# Antibody Fv variants against a Bacteroidaceae DUF4248 protein

The target was a DUF4248 domain-containing protein from Bacteroidaceae.

Target sequence (residues unprefixed): MKELIEEKKFEMRAYDKVELALLYCPGRSAESALKTLMRWIKQCQPLMQALGGIGYNVRRHRFLRQEVEQIVRHLGEP

Starting Fv (heavy chain H: and light chain L:, each numbered sequentially): VH: QVQLVQSGAEVKKPGASVKVSCKAFGYTFTDHRMHWVRQAPGQGLEWVGWIRPETGYARYAQKFQGRVTMTRDTSISTAYMELSRLRSDDTAVYYCARGEPPPSRALSSWGQGTMVTVSS VL: DIQMTQSPSSVSASVGDRVTIACQASQYIYDYLNWYQQRPGKAPQLLIYAASNLQSGVPSRFSGSGSGTDFTLTINSLQPEDFATYYCQQSQSAPFTFGGGTKLEIK

Predicted structure:
């Protein structure tokens, strides 16, 4: 009855912020997941510095690939 | 203070299933992932998977995919790990351990362990 | 999967000695390396998280260093209660794999 579903491998690419947040916080609402991911990012000073150094735009609703690389480097893979 | 208390030892025959429980005390159960780690006699530690208690979402090591199911009951702050189609090399002590959120992700508190013996 | 290679597999040392245990990751894991102590018959206990941070309640004779792929646990002035097996573990990417362990025997 139940088929084994292979876990999808994480891809290093650009993501909508909500999309990436749901990978880190699966099963939450989009709003809750995003608030949580943004809190983790803000609490990590080295990550905030790295994002600033590559021109991170807080108003953009996507993380660019370089920004995702920095997030994964500092927070670990989802 | 954080404490994880596990269910007692189990003896099973090959082909059976086992369900181990882990009751959490001293913290908000839904704020932390619960990990399961096993250790065969005289061997090292092996990561089995984790569950997010808030949602019930779980992730398993590929070796256990299809045989392990992790669940929880948030009303009693208890996590469960069920391993099916047991074989003799599943004989091990099974630990639950509380995971920290990023950026640490360490296993900060451990249950006392549950011995599961699989023999004919 | 990220493989963690731990060396040596065992070491024998005297009280007061300095002991060094190495751990190497098969992939870059930044600082996502944790160290655990397991005394005989007991559950593991967290010693070091994020490569170099001492867990609360752990004596200062324990220290961790390294980043990327190569990590070291150091025990200065070895005490009798440090007789145990030590494990490294990466927490960068699931599965959160452990090293094979290092058994520390006190002469």
């Amino acid at each position: 009855m139940k088929e084994l579903i292979e876990e999808k491998k994480f891809e290093m690419r650009a993501y909508d912020k909500v999309e990436l947040a749901l990978l880190y916080c699966p099963g939450r609402s989009a709003e809750s997941a995003l608030k949580t991911l943004m809190r983790w990012i803000k609490q990590c000073q080295p990550l905030m510095q790295a994002l600033g150094g590559i021109g991170y735009n807080v108003r953009r609703h996507r993380f660019l690939r370089q920004e995702v690389e920095q997030i994964v480097r500092h927070l670990g893979e989802p | 203070q954080v404490q994880l208390v596990q269910s007692g030892a189990e003896v099973k025959k090959p082909g059976a299933s086992v369900k181990v429980s882990c009751k959490a005390f001293g913290y908000t159960f839904t704020d932390h992932r619960m990990h399961w780690v096993r250790q065969a006699p005289g061997q090292g530690l092996e990561w089995v998977g984790w569950i997010r208690p808030e949602t019930g979402y779980a992730r398993y090591a590929q070796k256990f995919q299809g045989r392990v199911t992790m669940t929880r009951d948030t009303s009693i702050s208890t996590a469960y790990m069920e391993l099916s189609r047991l074989r003799s090399d599943d004989t091990a002590v099974y630990y639950c351990a509380r995971g920290e959120p990023p950026p640490s992700r360490a296993l900060s508190s451990w249950g006392q362990g549950t011995m599961v013996t699989v023999s004919s | 999967d990220i493989q963690m290679t731990q060396s040596p597999s065992s070491v024998s040392a005297s009280v007061g000695d300095r002991v060094t245990i190495a751990c190497q990751a098969s992939q870059y894991i930044y600082d996502y390396l944790n160290w655990y102590q397991q005394r005989p018959g007991k559950a593991p206990q967290l010693l070091i998280y994020a490569a170099s941070n001492l867990q609360s309640g752990v004596p200062s004779r324990f220290s961790g260093s390294g980043s990327g792929t190569d990590f070291t646990l150091t025990i200065n002035s070895l005490q009798p209660e440090d007789f145990a097996t030590y494990y490294c573990q990466q927490s960068q990417s699931a599965p959160f794999t452990f090293g094979g362990g290092t058994k520390l025997e006190i002469k």

Every structure and outcome here reflects how a prediction model saw the interface, and none was measured in a lab.

## CDR-H2 and CDR-L3 at the target's loops

The first mutant, H:R52D, replaced an arginine that sat close to the like charge of target R28. Predicted affinity rose sharply, and this became the working design. H:D52 formed a salt bridge with R28, while H:E54 lost its own bridge to R28 and H:R59 stopped packing against E7. Turning repulsion into attraction probably outweighed those losses.

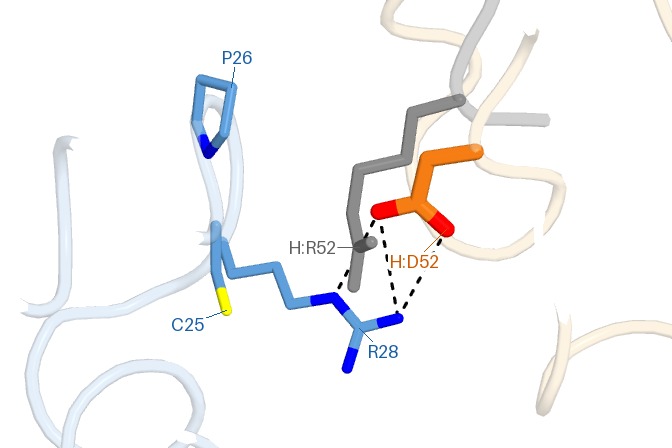
H:R52D beside target C25, P26 and R28, with the old side chain gray, the new one orange and target residues blue. Dashes in these pictures mark polar contacts in a single prediction; a bond that most other predictions lack is treated as absent in the text.

L:Q92F changed a glutamine that lay against G76 and shared a backbone hydrogen bond with E77. The mutant ranked higher and was carried forward. Phenylalanine kept that bond and spread across V72, G76 and E77, likely burying more nonpolar surface.

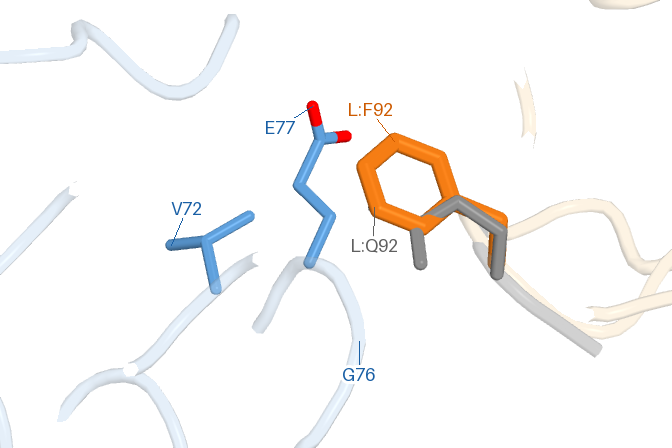
L:Q92F with target V72, G76 and E77.

## CDR-H3 and the flanking contacts

H:D52N/H:R105H altered both the aspartate paired with R28 and an arginine that rested on G76 and hydrogen-bonded to the backbone of L75 and E77. The pair was predicted to be highly damaging. No reliable pose emerged, so the loss of those polar contacts was only a plausible cause.

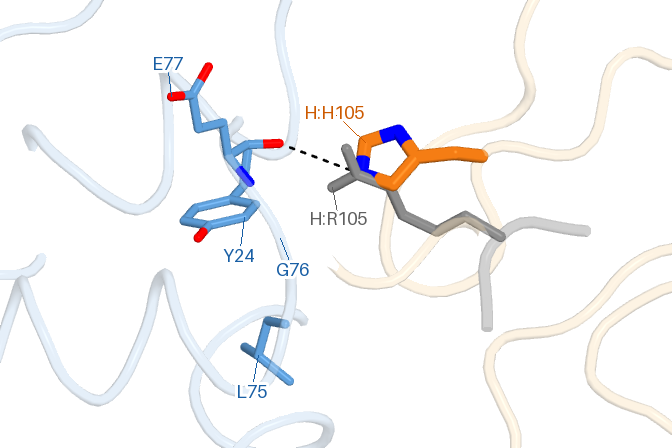
H:R105H with target Y24, L75, G76 and E77.

In H:P102V, valine replaced a proline nestled against W40 and L75. Predicted affinity fell steeply. Valine touched the same residues, but H:R105 lost its hydrogen bond to L75, suggesting that proline's ring helped set the shape of CDR-H3.

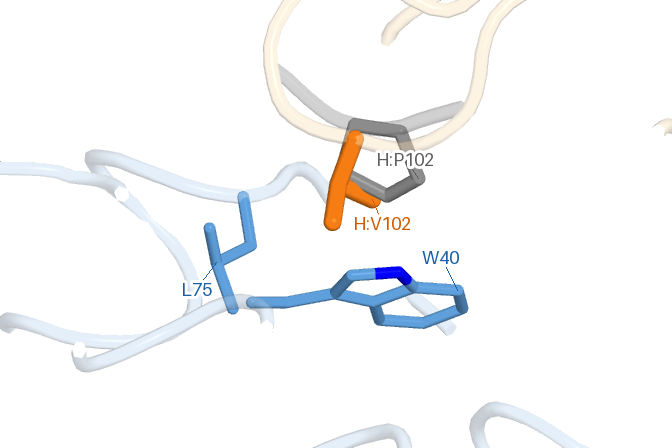
H:P102V with target W40 and L75.

H:W50F/H:R105N exchanged the tryptophan lying against P26 and the arginine along L75, G76 and E77. It ranked far below the working design. The complex could not be modelled with confidence, leaving no contacts to explain the drop.

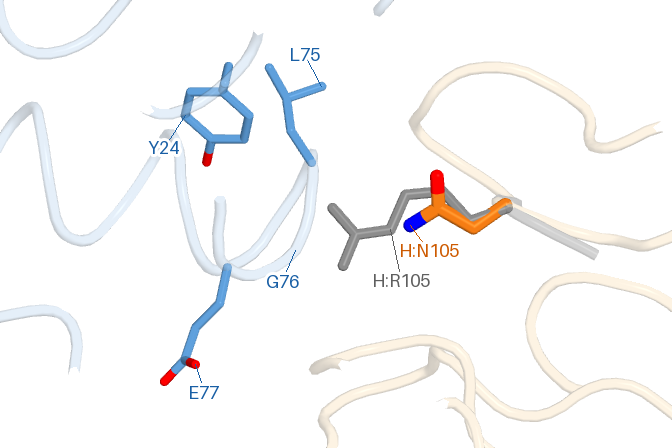
H:R105N with target Y24, L75, G76 and E77.

L:F92K put lysine in place of the ring covering V72, G76 and E77. This was predicted to weaken binding. Lysine retained the backbone bond and added a salt bridge to E77, which apparently did not repay the lost packing.

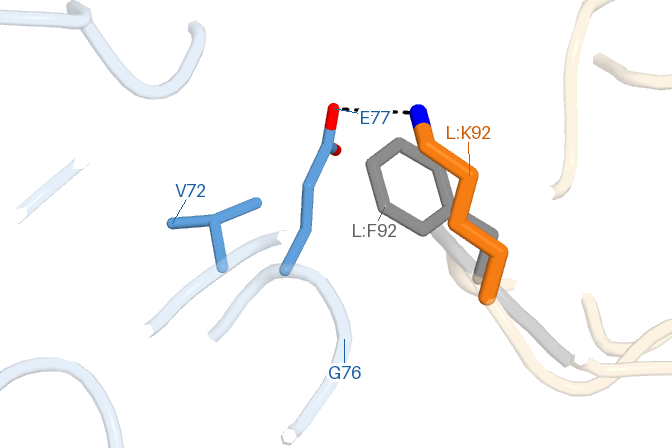
L:F92K with target V72, G76 and E77.

H:W50V/H:P103L replaced the tryptophan on P26 along with a proline that only grazed H74. The mutant ranked much lower. H:L103 reached Y24, W40 and L75, but H:V50 had no lasting target contact and H:E54 came away from R28. Either the missing aromatic ring or a reshaped CDR-H3 could have been responsible.

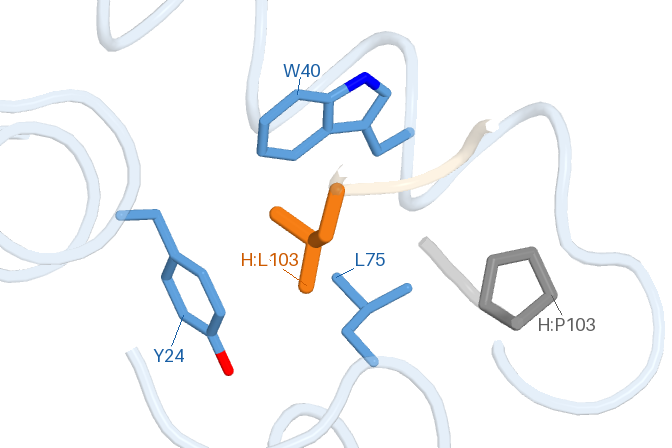
H:P103L with target Y24, W40 and L75, the old binder superimposed on the new pose.

H:W50Y/L:S93N changed the same tryptophan and a serine that touched and hydrogen-bonded to E77. A large fall in predicted affinity followed. Asparagine preserved the serine's contacts, whereas tyrosine did not hold on to P26. That pointed toward H:W50, although neither replacement was tested alone.

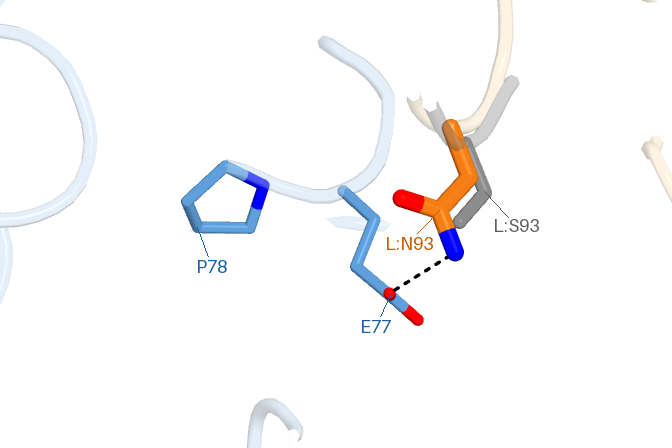
L:S93N with target E77 and P78.

## Around target R28, W40 and E77

H:E54T substituted threonine for the glutamate leaning on R28. The ranking hardly moved, and the working design kept glutamate. Threonine still packed there and added a hydrogen bond, so a charge at this position seemed dispensable with H:D52 present.

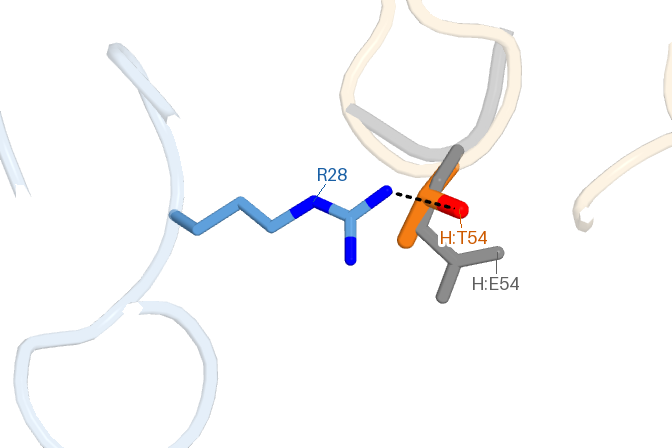
H:E54T with target R28.

H:R105N, now on its own, removed the arginine that contacted G76 and the backbone of L75 and E77. It was predicted to weaken binding greatly. Asparagine merely brushed L75 and was probably too short to reach the backbone oxygens. This replacement could have sufficed to explain the result for H:W50F/H:R105N.

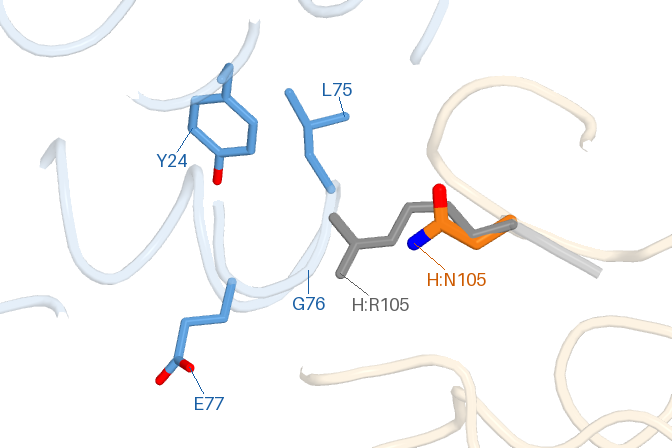
H:R105N near target Y24, L75, G76 and E77.

With H:P102M, the proline against W40 and L75 gave way to a long, flexible side chain. Predicted affinity dropped markedly. Methionine contacted Y24 and W40 but left L75, and the bond from H:R105 to L75 disappeared again. As with valine, hydrophobicity seemed a poor substitute for proline's shape and rigidity.

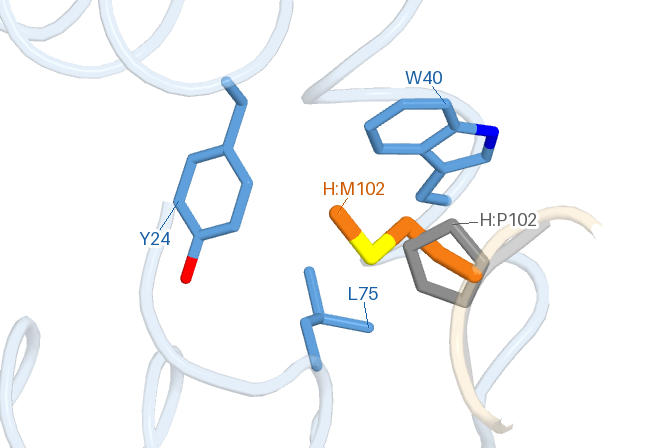
H:P102M with target Y24, W40 and L75.

H:E54A/L:S93Y trimmed the glutamate beside R28 and enlarged the serine bonded to E77. The combination ranked far lower. Alanine scarcely reached R28, and tyrosine lay against E77 without the hydrogen bond. Either loss, or both, might have mattered.

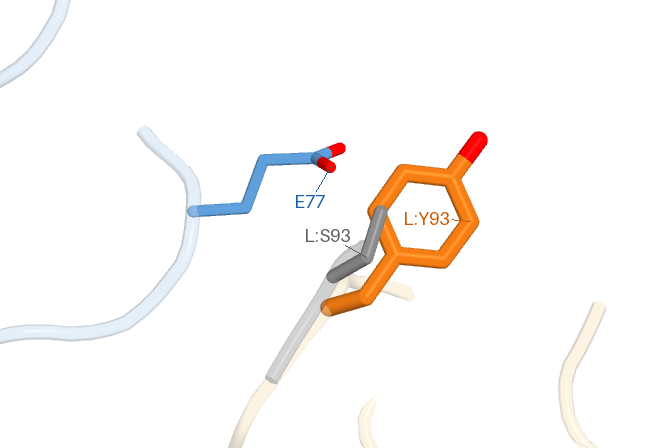
L:S93Y with target E77.

H:D52I/H:E54D changed the aspartate bridging to R28 and the glutamate packed against it. Binding was predicted to weaken. H:I52 settled against P26 while H:D54 took over the salt bridge, hinting that the negative charge was better placed at heavy position 52.

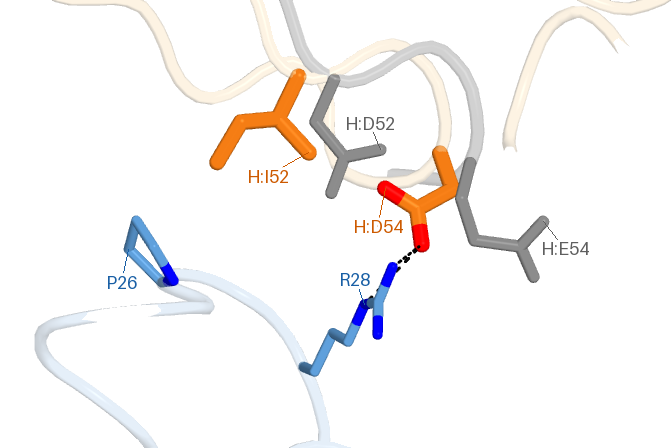
H:D52I/H:E54D with target P26 and R28.

H:D52K/L:F92E reversed the charge facing R28 and put an acid in place of the ring on V72, G76 and E77. The mutant was predicted to be severely damaging and gave no trustworthy pose. Repulsion from R28 and E77 was a reasonable guess, but there were no contacts to confirm it.

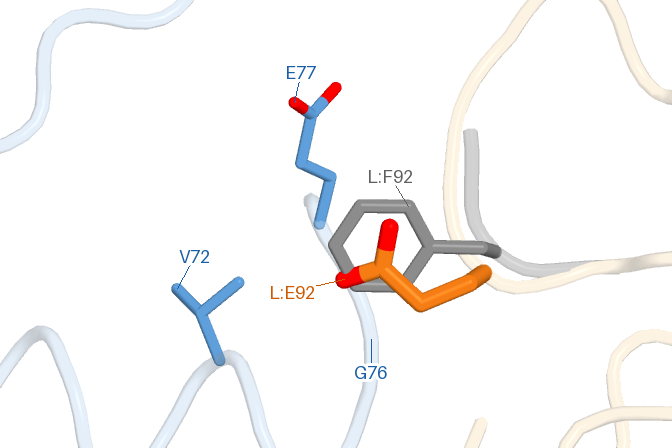
L:F92E with target V72, G76 and E77.

## CDR-L1 and the edges of CDR-H2

H:R59S/L:Y32H replaced an arginine that by then only skimmed P78, and a tyrosine that packed against L75 and G76 and hydrogen-bonded to the backbone of H74, L75 and G76. Predicted affinity rose substantially, and both replacements entered the working design. H:S59 made no consistent target contact. L:H32 bonded to the backbone of R73 and stayed against L75, while H:R105 lost its bond to L75.

The smaller ring may have fitted better, or shedding a little-used arginine may have helped, but the contacts did not clearly explain the gain. The result also suggested that losing the L75 bond was not the whole reason the H:P102 mutants ranked lower.

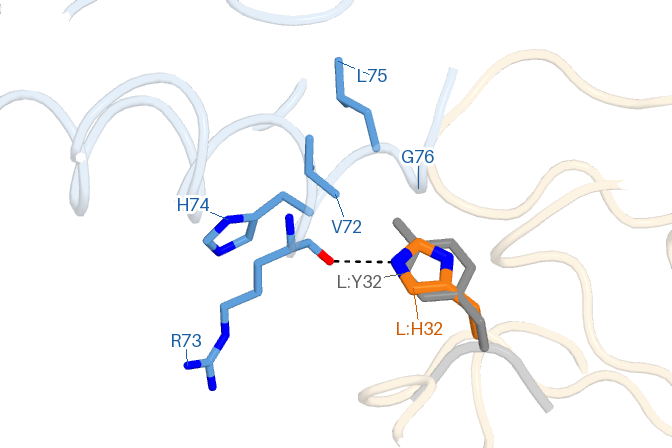
L:Y32H with target V72, R73, H74, L75 and G76.

H:E54Q swapped the glutamate resting on R28 for its neutral amide. It was predicted to be tolerated, with about the same ranking, and was not carried forward. Like threonine, glutamine packed against R28 and hydrogen-bonded to it, again implying that a neutral polar side chain was enough.

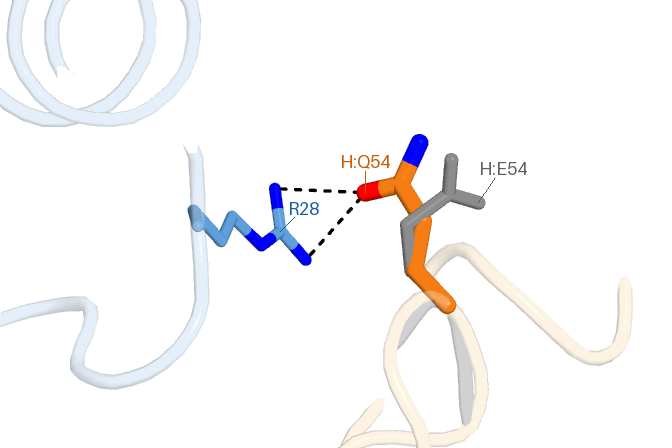
H:E54Q with target R28.

## The whole interface

The best design carried H:R52D/H:R59S/L:Y32H/L:Q92F. It ranked far above the start, and its interface was predicted with confidence.

Final Fv: VH: QVQLVQSGAEVKKPGASVKVSCKAFGYTFTDHRMHWVRQAPGQGLEWVGWIDPETGYASYAQKFQGRVTMTRDTSISTAYMELSRLRSDDTAVYYCARGEPPPSRALSSWGQGTMVTVSS VL: DIQMTQSPSSVSASVGDRVTIACQASQYIYDHLNWYQQRPGKAPQLLIYAASNLQSGVPSRFSGSGSGTDFTLTINSLQPEDFATYYCQQSFSAPFTFGGGTKLEIK

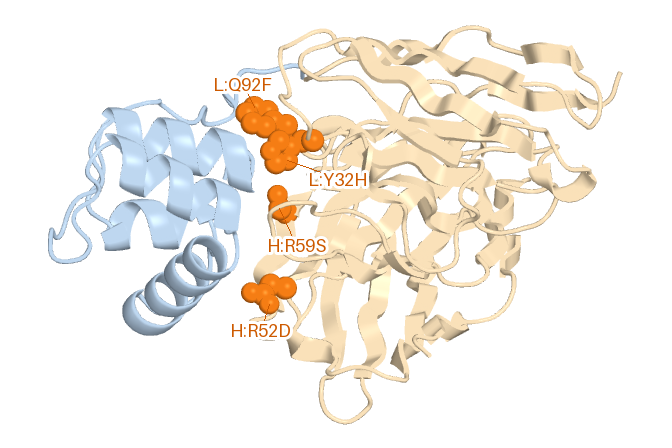
The final complex, with the target pale blue, the binder pale orange and side chains that differ from the start as orange spheres.

At the target's P26–R28 loop, the predictions favored aspartate at heavy position 52, facing R28, and accepted glutamate, threonine or glutamine at heavy position 54. H:W50 on P26 appeared worth keeping, though it was only ever replaced alongside another residue. In CDR-H3, they favored the compact, rigid H:P102 against W40 and L75, and the long hydrogen-bond donor H:R105 reaching the backbone of E77.

On the light chain, they favored an aromatic ring at position 92 over V72, G76 and E77, and possibly a small hydrogen-bonding residue at position 93. L:H32 and H:S59 were favored as a pair. H:R33, H:T55, H:Y57, H:P101 and L:Y30 also contacted the target but were never varied.

The predictions argued against placing positive charge beside R28, shortening H:R105, replacing H:P102 with an ordinary hydrophobic residue, or trading the packing of L:F92 for a salt bridge.